Interviewer: Which surface of the target does the binder cover?

Designer: The target is a probable [Fe-S]-dependent transcriptional repressor from Enterobacterales. The binder, an antibody Fv, covers its N-terminus, a short loop and the helices flanking that loop.

Interviewer: The target sequence is: MASLVQLRDAIALSGSADANQLSHQLAMPLPLVEAMLEKLTAMGKIERIEQDNSGCLTGSCKSCPEGKNQCSTVIYQLKNHR

The starting Fv is: VH: QVQLQESGPGLVKPSETLSLTCTVSGFSVIDDLLHWVRQAPGKGLEWLGVILDDDLQLYNTPFTSRLTISVDTSKNQFSLKLSSVTAADTAVYYCAREYDPTNAHWGQGTLVTVSS VL: EIVLTQSPDFQSVTPKEKVTITCRASQSIGSYLHWYQQKPDQSPKLLIKHASTLVSGIPSRFSGSGSGTDFTLTINSLEAEDAATYYCQQGVDLPLTFGQGTKLEIK

Computed backbone of the complex, before any changes:
């Protein structure tokens, strides 16, 4: 699928990316990017990694793109060889 | 060459289901995001929803209970069904492809009138 | 939902004049604003993508600027064929939303 391939290729180019980054990079609405990422993850083409950004909770949450609710950042990367 | 063409009845009675089909050529319906947009006479544009495939459809909130967007890959078509229509659903209906904004292609539109 | 408010709603303009149309977003949309032209009985036509990028085949008299919440479409030397309704559209969030439109007429 061209749109899903475009999203996967954007992840490959960056190495890893969050949904906001991909939304901006591809000029696609964030909710649509999130739904497509869920689909690619379910298909086994990418992996979803929940990242702990503990610094955001202790006073640096303003450096997170979305503020307080974004201090536990989810990233996506290609499903690499293990 | 990419083309989109809307088709369906021009007149629909109140409380019935409005059903439209978009026939596409120059690409496969499974390759891109496909949108439905409408425009009431003399009014602005209203986004209805988007479909990628059988598992990924997103609808504008006021329409979630009445609107179904679907694909038929064998016919290279995607469709809109809007149930329980009223005069407020009278509009020109457009199908549109969005691979990226530079490749946005719109059908010519089809007027649907909801009237007794 | 992101509301786009265009100004003016209507403008009557002499050929060769400069025309400015504005679009204000209810929240920041970065540069993810697109401009469409719609002539009577036609589908919308994309003019400007990403606030300022001119679409291939669109005359260079069209330009766009802005970021965040305030955006401008400019027609530097209006031609008769530019009589149309212009819409801004945001591409950052769902639902996709359009401005209410700006109708340009030629004097």
């Amino acid at each position: 699928m061209a749109s899903l391939v475009q999203l996967r290729d954007a992840i490959a180019l960056s190495g890893s990316a969050d949904a906001n980054q991909l939304s901006h990079q591809l000029a696609m609405p964030l909710p649509l990017v999130e739904a497509m990422l869920e689909k690619l993850t379910a298909m086994g083409k990418i992996e979803r990694i929940e990242q702990d950004n503990s610094g955001c909770l202790t006073g640096s949450c303003k450096s997170c793109p979305e503020g307080k609710n974004q201090c536990s950042t989810v990233i996506y990367q290609l499903k690499n060889h293990r | 060459q990419v083309q989109l063409q809307e088709s369906g009845p021009g007149l629909v009675k109140p409380s019935e289901t409005l059903s439209l089909t978009c026939t596409v050529s120059g690409f496969s319906v499974i390759d891109d995001l496909l949108h439905w947009v409408r425009q009431a006479p003399g009014k602005g544009l209203e986004w209805l929803g988007v479909i990628l495939d059988d598992d990924l459809q997103l609808y504008n909130t006021p329409f979630t209970s009445r609107l179904t967007i679907s694909v038929d890959t064998s016919k290279n078509q995607f469709s809109l069904k809007l149930s329980s229509v009223t005069a407020a659903d009278t509009a020109v209906y457009y199908c549109a492809r969005e691979y990226d904004p530079t490749n946005a292609h719109w059908g010519q539109g089809t007027l649907v009138t909801v009237s007794s | 939902e992101i509301v786009l408010t265009q100004s003016p709603d209507f403008q009557s303009v002499t050929p060769k004049e400069k025309v400015t149309i504005t679009c204000r977003a209810s929240q920041s949309i970065g540069s993810y604003l697109h401009w469409y032209q719609q002539k009577p009985d036609q589908s919308p036509k994309l003019l400007i993508k990403h606030a300022s990028t001119l679409v291939s085949g669109i005359p260079s008299r069209f330009s766009g600027s802005g970021s965040g919440t305030d955006f401008t479409l400019t027609i530097n030397s209006l031609e008769a064929e530019d009589a149309a309704t212009y819409y801004c559209q945001q591409g950052v969030d769902l639902p996709l939303t359009f401005g209410q439109g700006t109708k340009l007429e030629i004097k």

How should we read the swaps?

Designer: H: and L: mark the binder's heavy and light chains, each numbered sequentially, and target residues have no prefix. Each step is compared with the incumbent, the best design so far. Every structure and change in binding is computed, not measured.

Interviewer: What does L:Y32→V/L:L94→I do?

Designer: It is predicted to bind worse. In CDR-L1, L:Y32 hydrogen-bonds to H24 and rests against H24 and A27, while L:L94 in CDR-L3 covers P29, P31 and L32. Valine probably cannot replace the tyrosine's reach or hydroxyl, but the variant has no reliable pose, and either swap could be responsible.

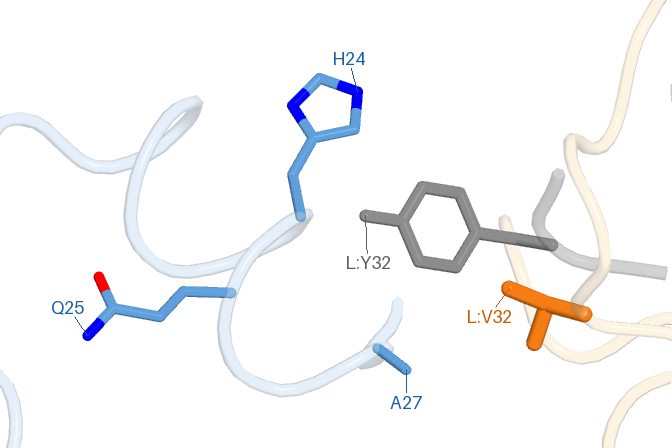
L:Y32→V is shown with the old side chain gray, the new one orange, and target residues H24, Q25 and A27 blue. Each close-up shows one of several predicted models, with close polar atoms joined by dashes; the text counts only contacts that most of the models share.

Interviewer: And H:V50→D/L:G91→A?

Designer: Predicted affinity falls sharply. H:V50 in CDR-H2 grazes L32, and L:G91 in CDR-L3 brushes A27, M28 and P29. The new contacts are uncertain, though a charge beside hydrophobic L32 may be costly.

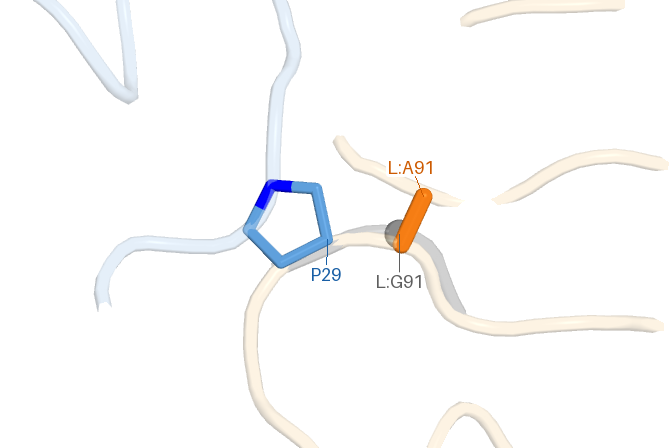
L:G91→A is overlaid on the earlier pose, beside P29.

Interviewer: What about L:V92→Y?

Designer: This is a poorer predicted binder. L:V92 makes a backbone-to-backbone hydrogen bond with L30. Tyrosine could in principle keep that bond, so without a dependable pose the loss is unexplained.

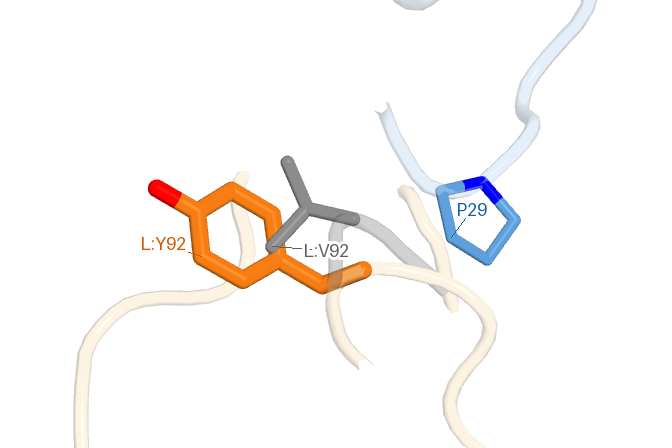
L:V92→Y is shown beside P29.

Interviewer: How does H:L33→F/L:D93→F fare?

Designer: It is predicted to be very damaging. H:L33 in CDR-H1 sits against L32, while L:D93 only skims P29 and P31. Neither new ring can be placed with confidence, and this step cannot separate their effects.

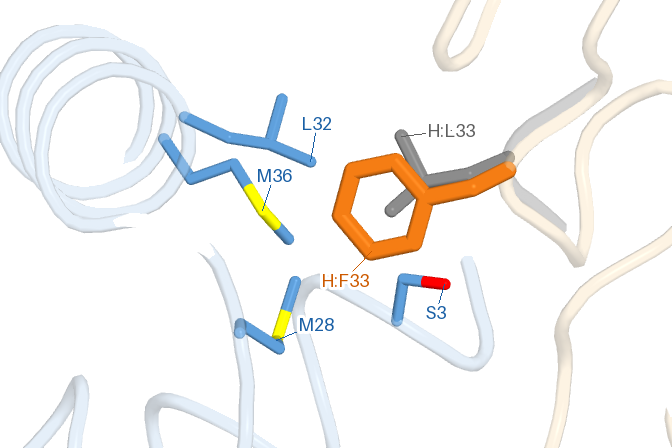
H:L33→F is overlaid on the earlier pose, among S3, M28, L32 and M36.

Interviewer: And L:D93→F alone?

Designer: It is predicted to bind far more weakly. That could account for the previous result, leaving H:L33→F unjudged. The aspartate's slight contacts do not explain the loss, and no clear pose emerges. Perhaps it supports the shape of CDR-L3.

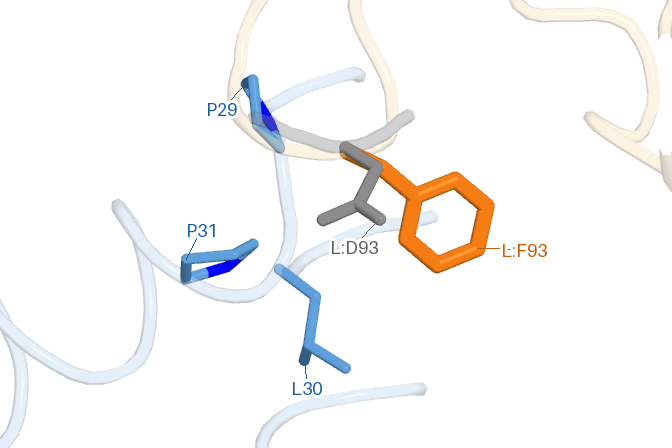
L:D93→F is overlaid on the earlier pose, near P29, L30 and P31.

Interviewer: What happens with H:L52→Y/H:D53→S?

Designer: Predicted affinity falls steeply. In CDR-H2, H:L52 nestles against L4 and H:D53 forms a salt bridge with K39. The new arrangement is uncertain, but serine lacks the charge, and tyrosine may crowd L4.

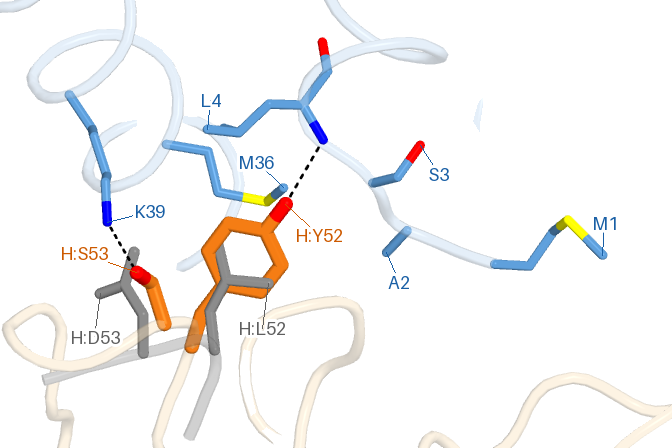
H:L52→Y/H:D53→S is shown with M1, A2, S3, L4, M36 and K39.

Interviewer: And H:L58→M/L:G91→V?

Designer: The pair is predicted to be tolerated, with little change, so the incumbent stays. H:L58 lies against L32, whereas methionine only brushes P31, L32 and A35. L:V91 keeps glycine's light contacts. That room for a side chain suggests H:V50→D was the larger problem in its earlier pairing.

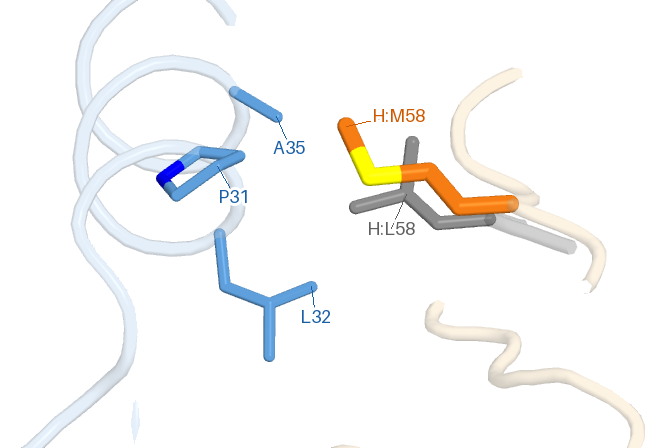
H:L58→M is shown with P31, L32 and A35.

Interviewer: What of H:D53→Y/H:L56→T?

Designer: It is predicted to bind worse. Tyrosine gives up a salt bridge to K39, and threonine offers less hydrophobic surface where H:L56 meets A35 and M36. Either could matter, and there is no trustworthy pose to consult.

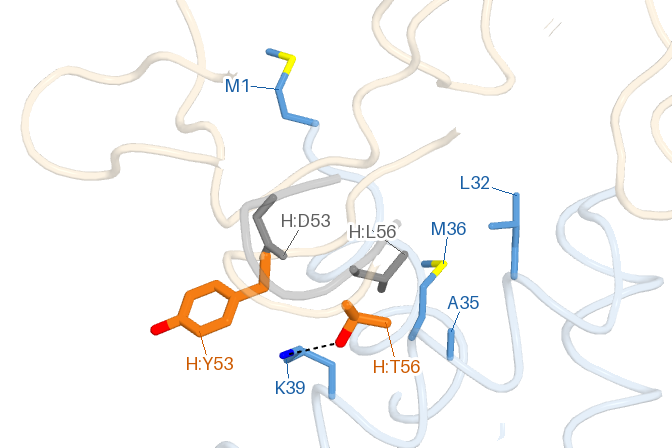
H:D53→Y/H:L56→T is shown with M1, L32, A35, M36 and K39.

Interviewer: And H:L56→E?

Designer: That is a much poorer predicted binder. Glutamate's placement is unresolved, but despite the nearby K39, the patch formed by A35 and M36 seems to need a nonpolar partner.

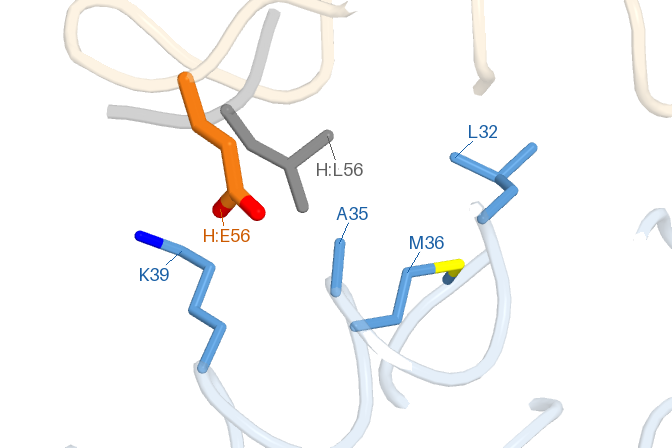
H:L56→E is overlaid on the earlier pose, near L32, A35, M36 and K39.

Interviewer: How about H:I30→L/L:L94→R?

Designer: Predicted affinity falls a long way. H:I30 hardly reaches M1, and its swap is conservative. Arginine in place of the leucine covering P29, P31 and L32 is the likelier cause, though it is neither isolated nor reliably placed.

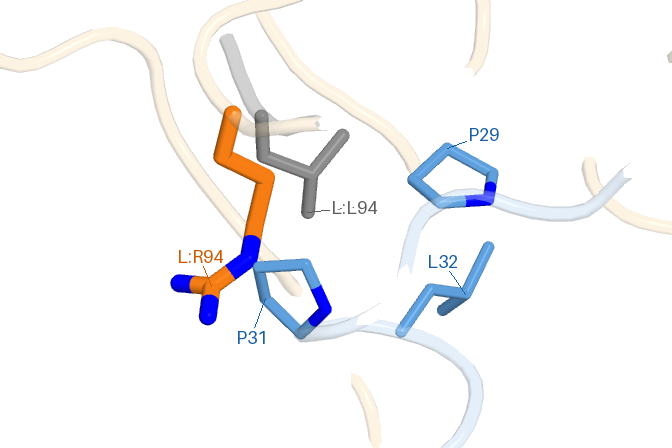
L:L94→R is overlaid on the earlier pose, beside P29, P31 and L32.

Interviewer: And H:I30→V/H:V50→R?

Designer: It is predicted to bind far worse. Trimming H:I30 near M1 looks mild, while arginine brings bulk and charge toward L32. That may be the trouble, although the model settles on no pose.

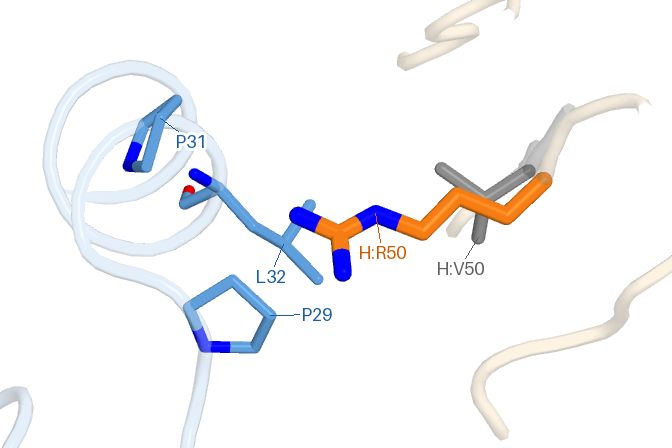
H:V50→R is overlaid on the earlier pose, near P29, P31 and L32.

Interviewer: What does H:P101→S do?

Designer: It is predicted to bind much more tightly and becomes the incumbent. The CDR-H3 proline has no steady target contact, whereas serine hydrogen-bonds to the backbone of L26. Unlike proline, serine can donate hydrogen bonds, and it may also let the loop relax. Elsewhere, H:L56 gains contact with K39, and L:L94 loses its packing against L32.

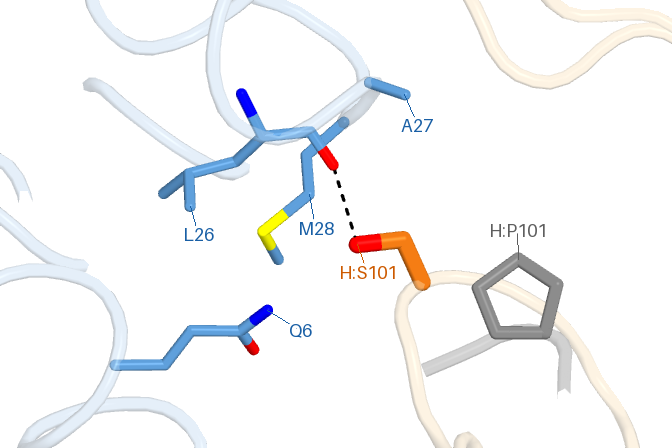
H:P101→S is shown with Q6, L26, A27 and M28, the old binder overlaid on the new pose.

Interviewer: From there, what about H:L33→T/H:S101→L?

Designer: It is predicted to be severely damaging. Leucine has no hydroxyl to offer L26, and threonine probably covers S3 and L32 less well than H:L33 now does. With no firm pose, the loss cannot be apportioned.

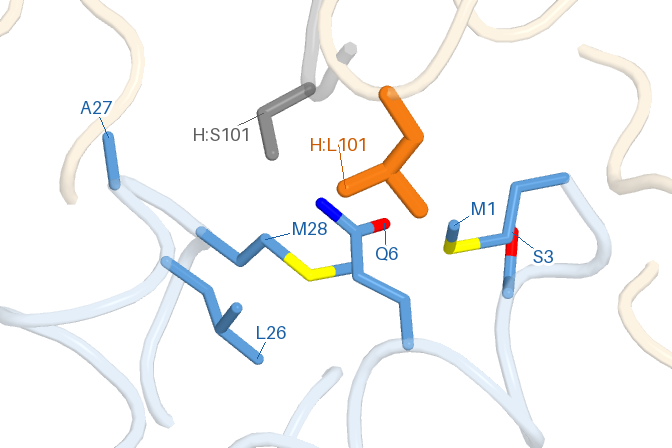
H:S101→L is overlaid on the earlier pose, among M1, S3, Q6, L26, A27 and M28.

Interviewer: And H:V50→W?

Designer: Predicted affinity falls heavily. Valine only grazes L32, and tryptophan yields no convincing pose. Taken with the aspartate and arginine variants, this suggests a tight space suited to a small nonpolar residue.

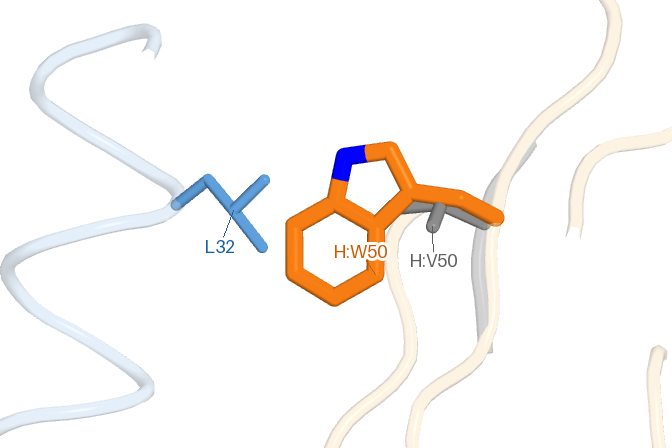
H:V50→W is overlaid on the earlier pose, beside L32.

Interviewer: How does L:G91→N/L:V92→Y fare?

Designer: It is predicted to be advantageous, and both swaps join the incumbent. Where glycine merely brushes the target's loop, L:N91 hydrogen-bonds to the A27 backbone and leans on P29. L:Y92 makes only slight contact, as the valine does by now. Meanwhile, L:Y32 trades its bond to the H24 backbone for bonds to S23 and contact with M28. Since L:V92→Y alone is unfavorable in the starting design, asparagine plausibly drives the gain, but the background differs and no variant isolates it.

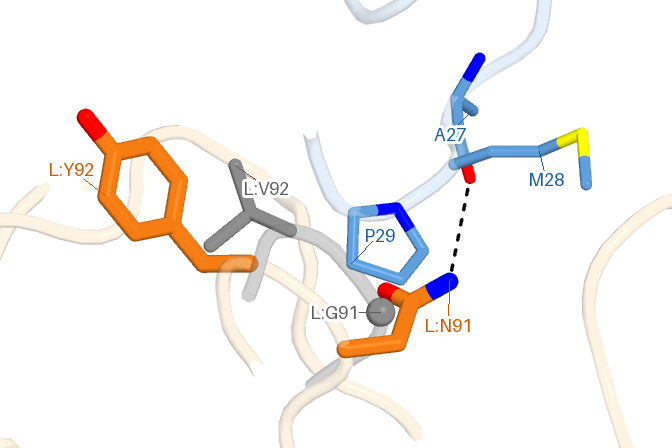
L:G91→N/L:V92→Y is shown with A27, M28 and P29.

Interviewer: And H:D32→N/L:Y32→R?

Designer: Predicted affinity rises, and both are kept. L:R32 loses the tyrosine's bonds to the S23 and H24 side chains, but hydrogen-bonds to the backbones of S23 and M28 and still lies against A27. Arginine's long reach and several donors may suit those backbone carbonyls. H:N32, like the aspartate, only skims the N-terminus, though neighboring H:D31 gains packing against S3 and bonds to the S3 and L4 backbones. Either swap could contribute.

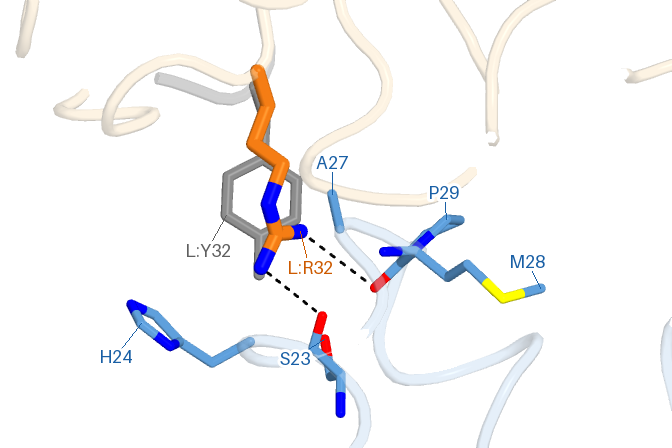
L:Y32→R is shown with S23, H24, A27, M28 and P29.

Interviewer: Which design is best overall?

Designer: The one carrying H:D32→N/H:P101→S/L:Y32→R/L:G91→N/L:V92→Y. It is a far better predicted binder than the start, with a confidently modelled interface. Its sequence is: VH: QVQLQESGPGLVKPSETLSLTCTVSGFSVIDNLLHWVRQAPGKGLEWLGVILDDDLQLYNTPFTSRLTISVDTSKNQFSLKLSSVTAADTAVYYCAREYDSTNAHWGQGTLVTVSS VL: EIVLTQSPDFQSVTPKEKVTITCRASQSIGSRLHWYQQKPDQSPKLLIKHASTLVSGIPSRFSGSGSGTDFTLTINSLEAEDAATYYCQQNYDLPLTFGQGTKLEIK

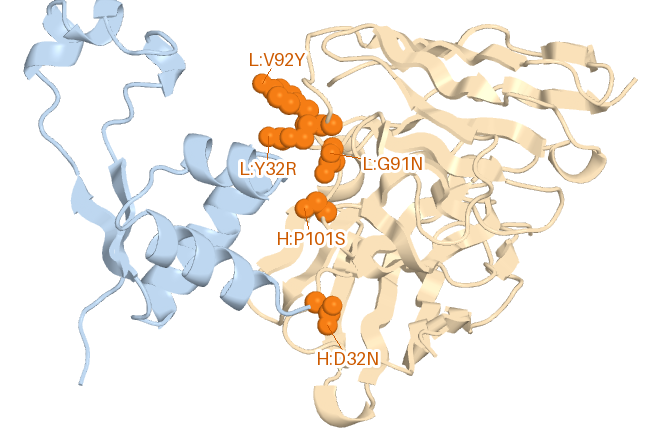
The final complex shows the target pale blue, the binder pale orange, and side chains that differ from the start as orange spheres.

Interviewer: What does this target want from a binder?

Designer: The predictions favor hydrogen bonds to its backbone: a small donor at H:S101 for L26, an amide at L:N91 for A27, a long donor at L:R32 for S23 and M28, and H:D31 for S3 and L4. They favor aliphatic cover for the hydrophobic patches, with H:L33 and H:L58 on L32, H:L52 on L4, H:L56 on A35 and M36, and L:L94 on P29 and P31. H:Y99 lies against M1, and the acidic H:D53 and H:D55 pair with K39.

They disfavor bulk and probably charge at H:V50, glutamate at H:L56, phenylalanine at L:D93 and proline in place of H:S101. Paired swaps also caution against replacing H:D53 or putting a charge at L:L94. A residue that hardly contacts the target is not necessarily free to change.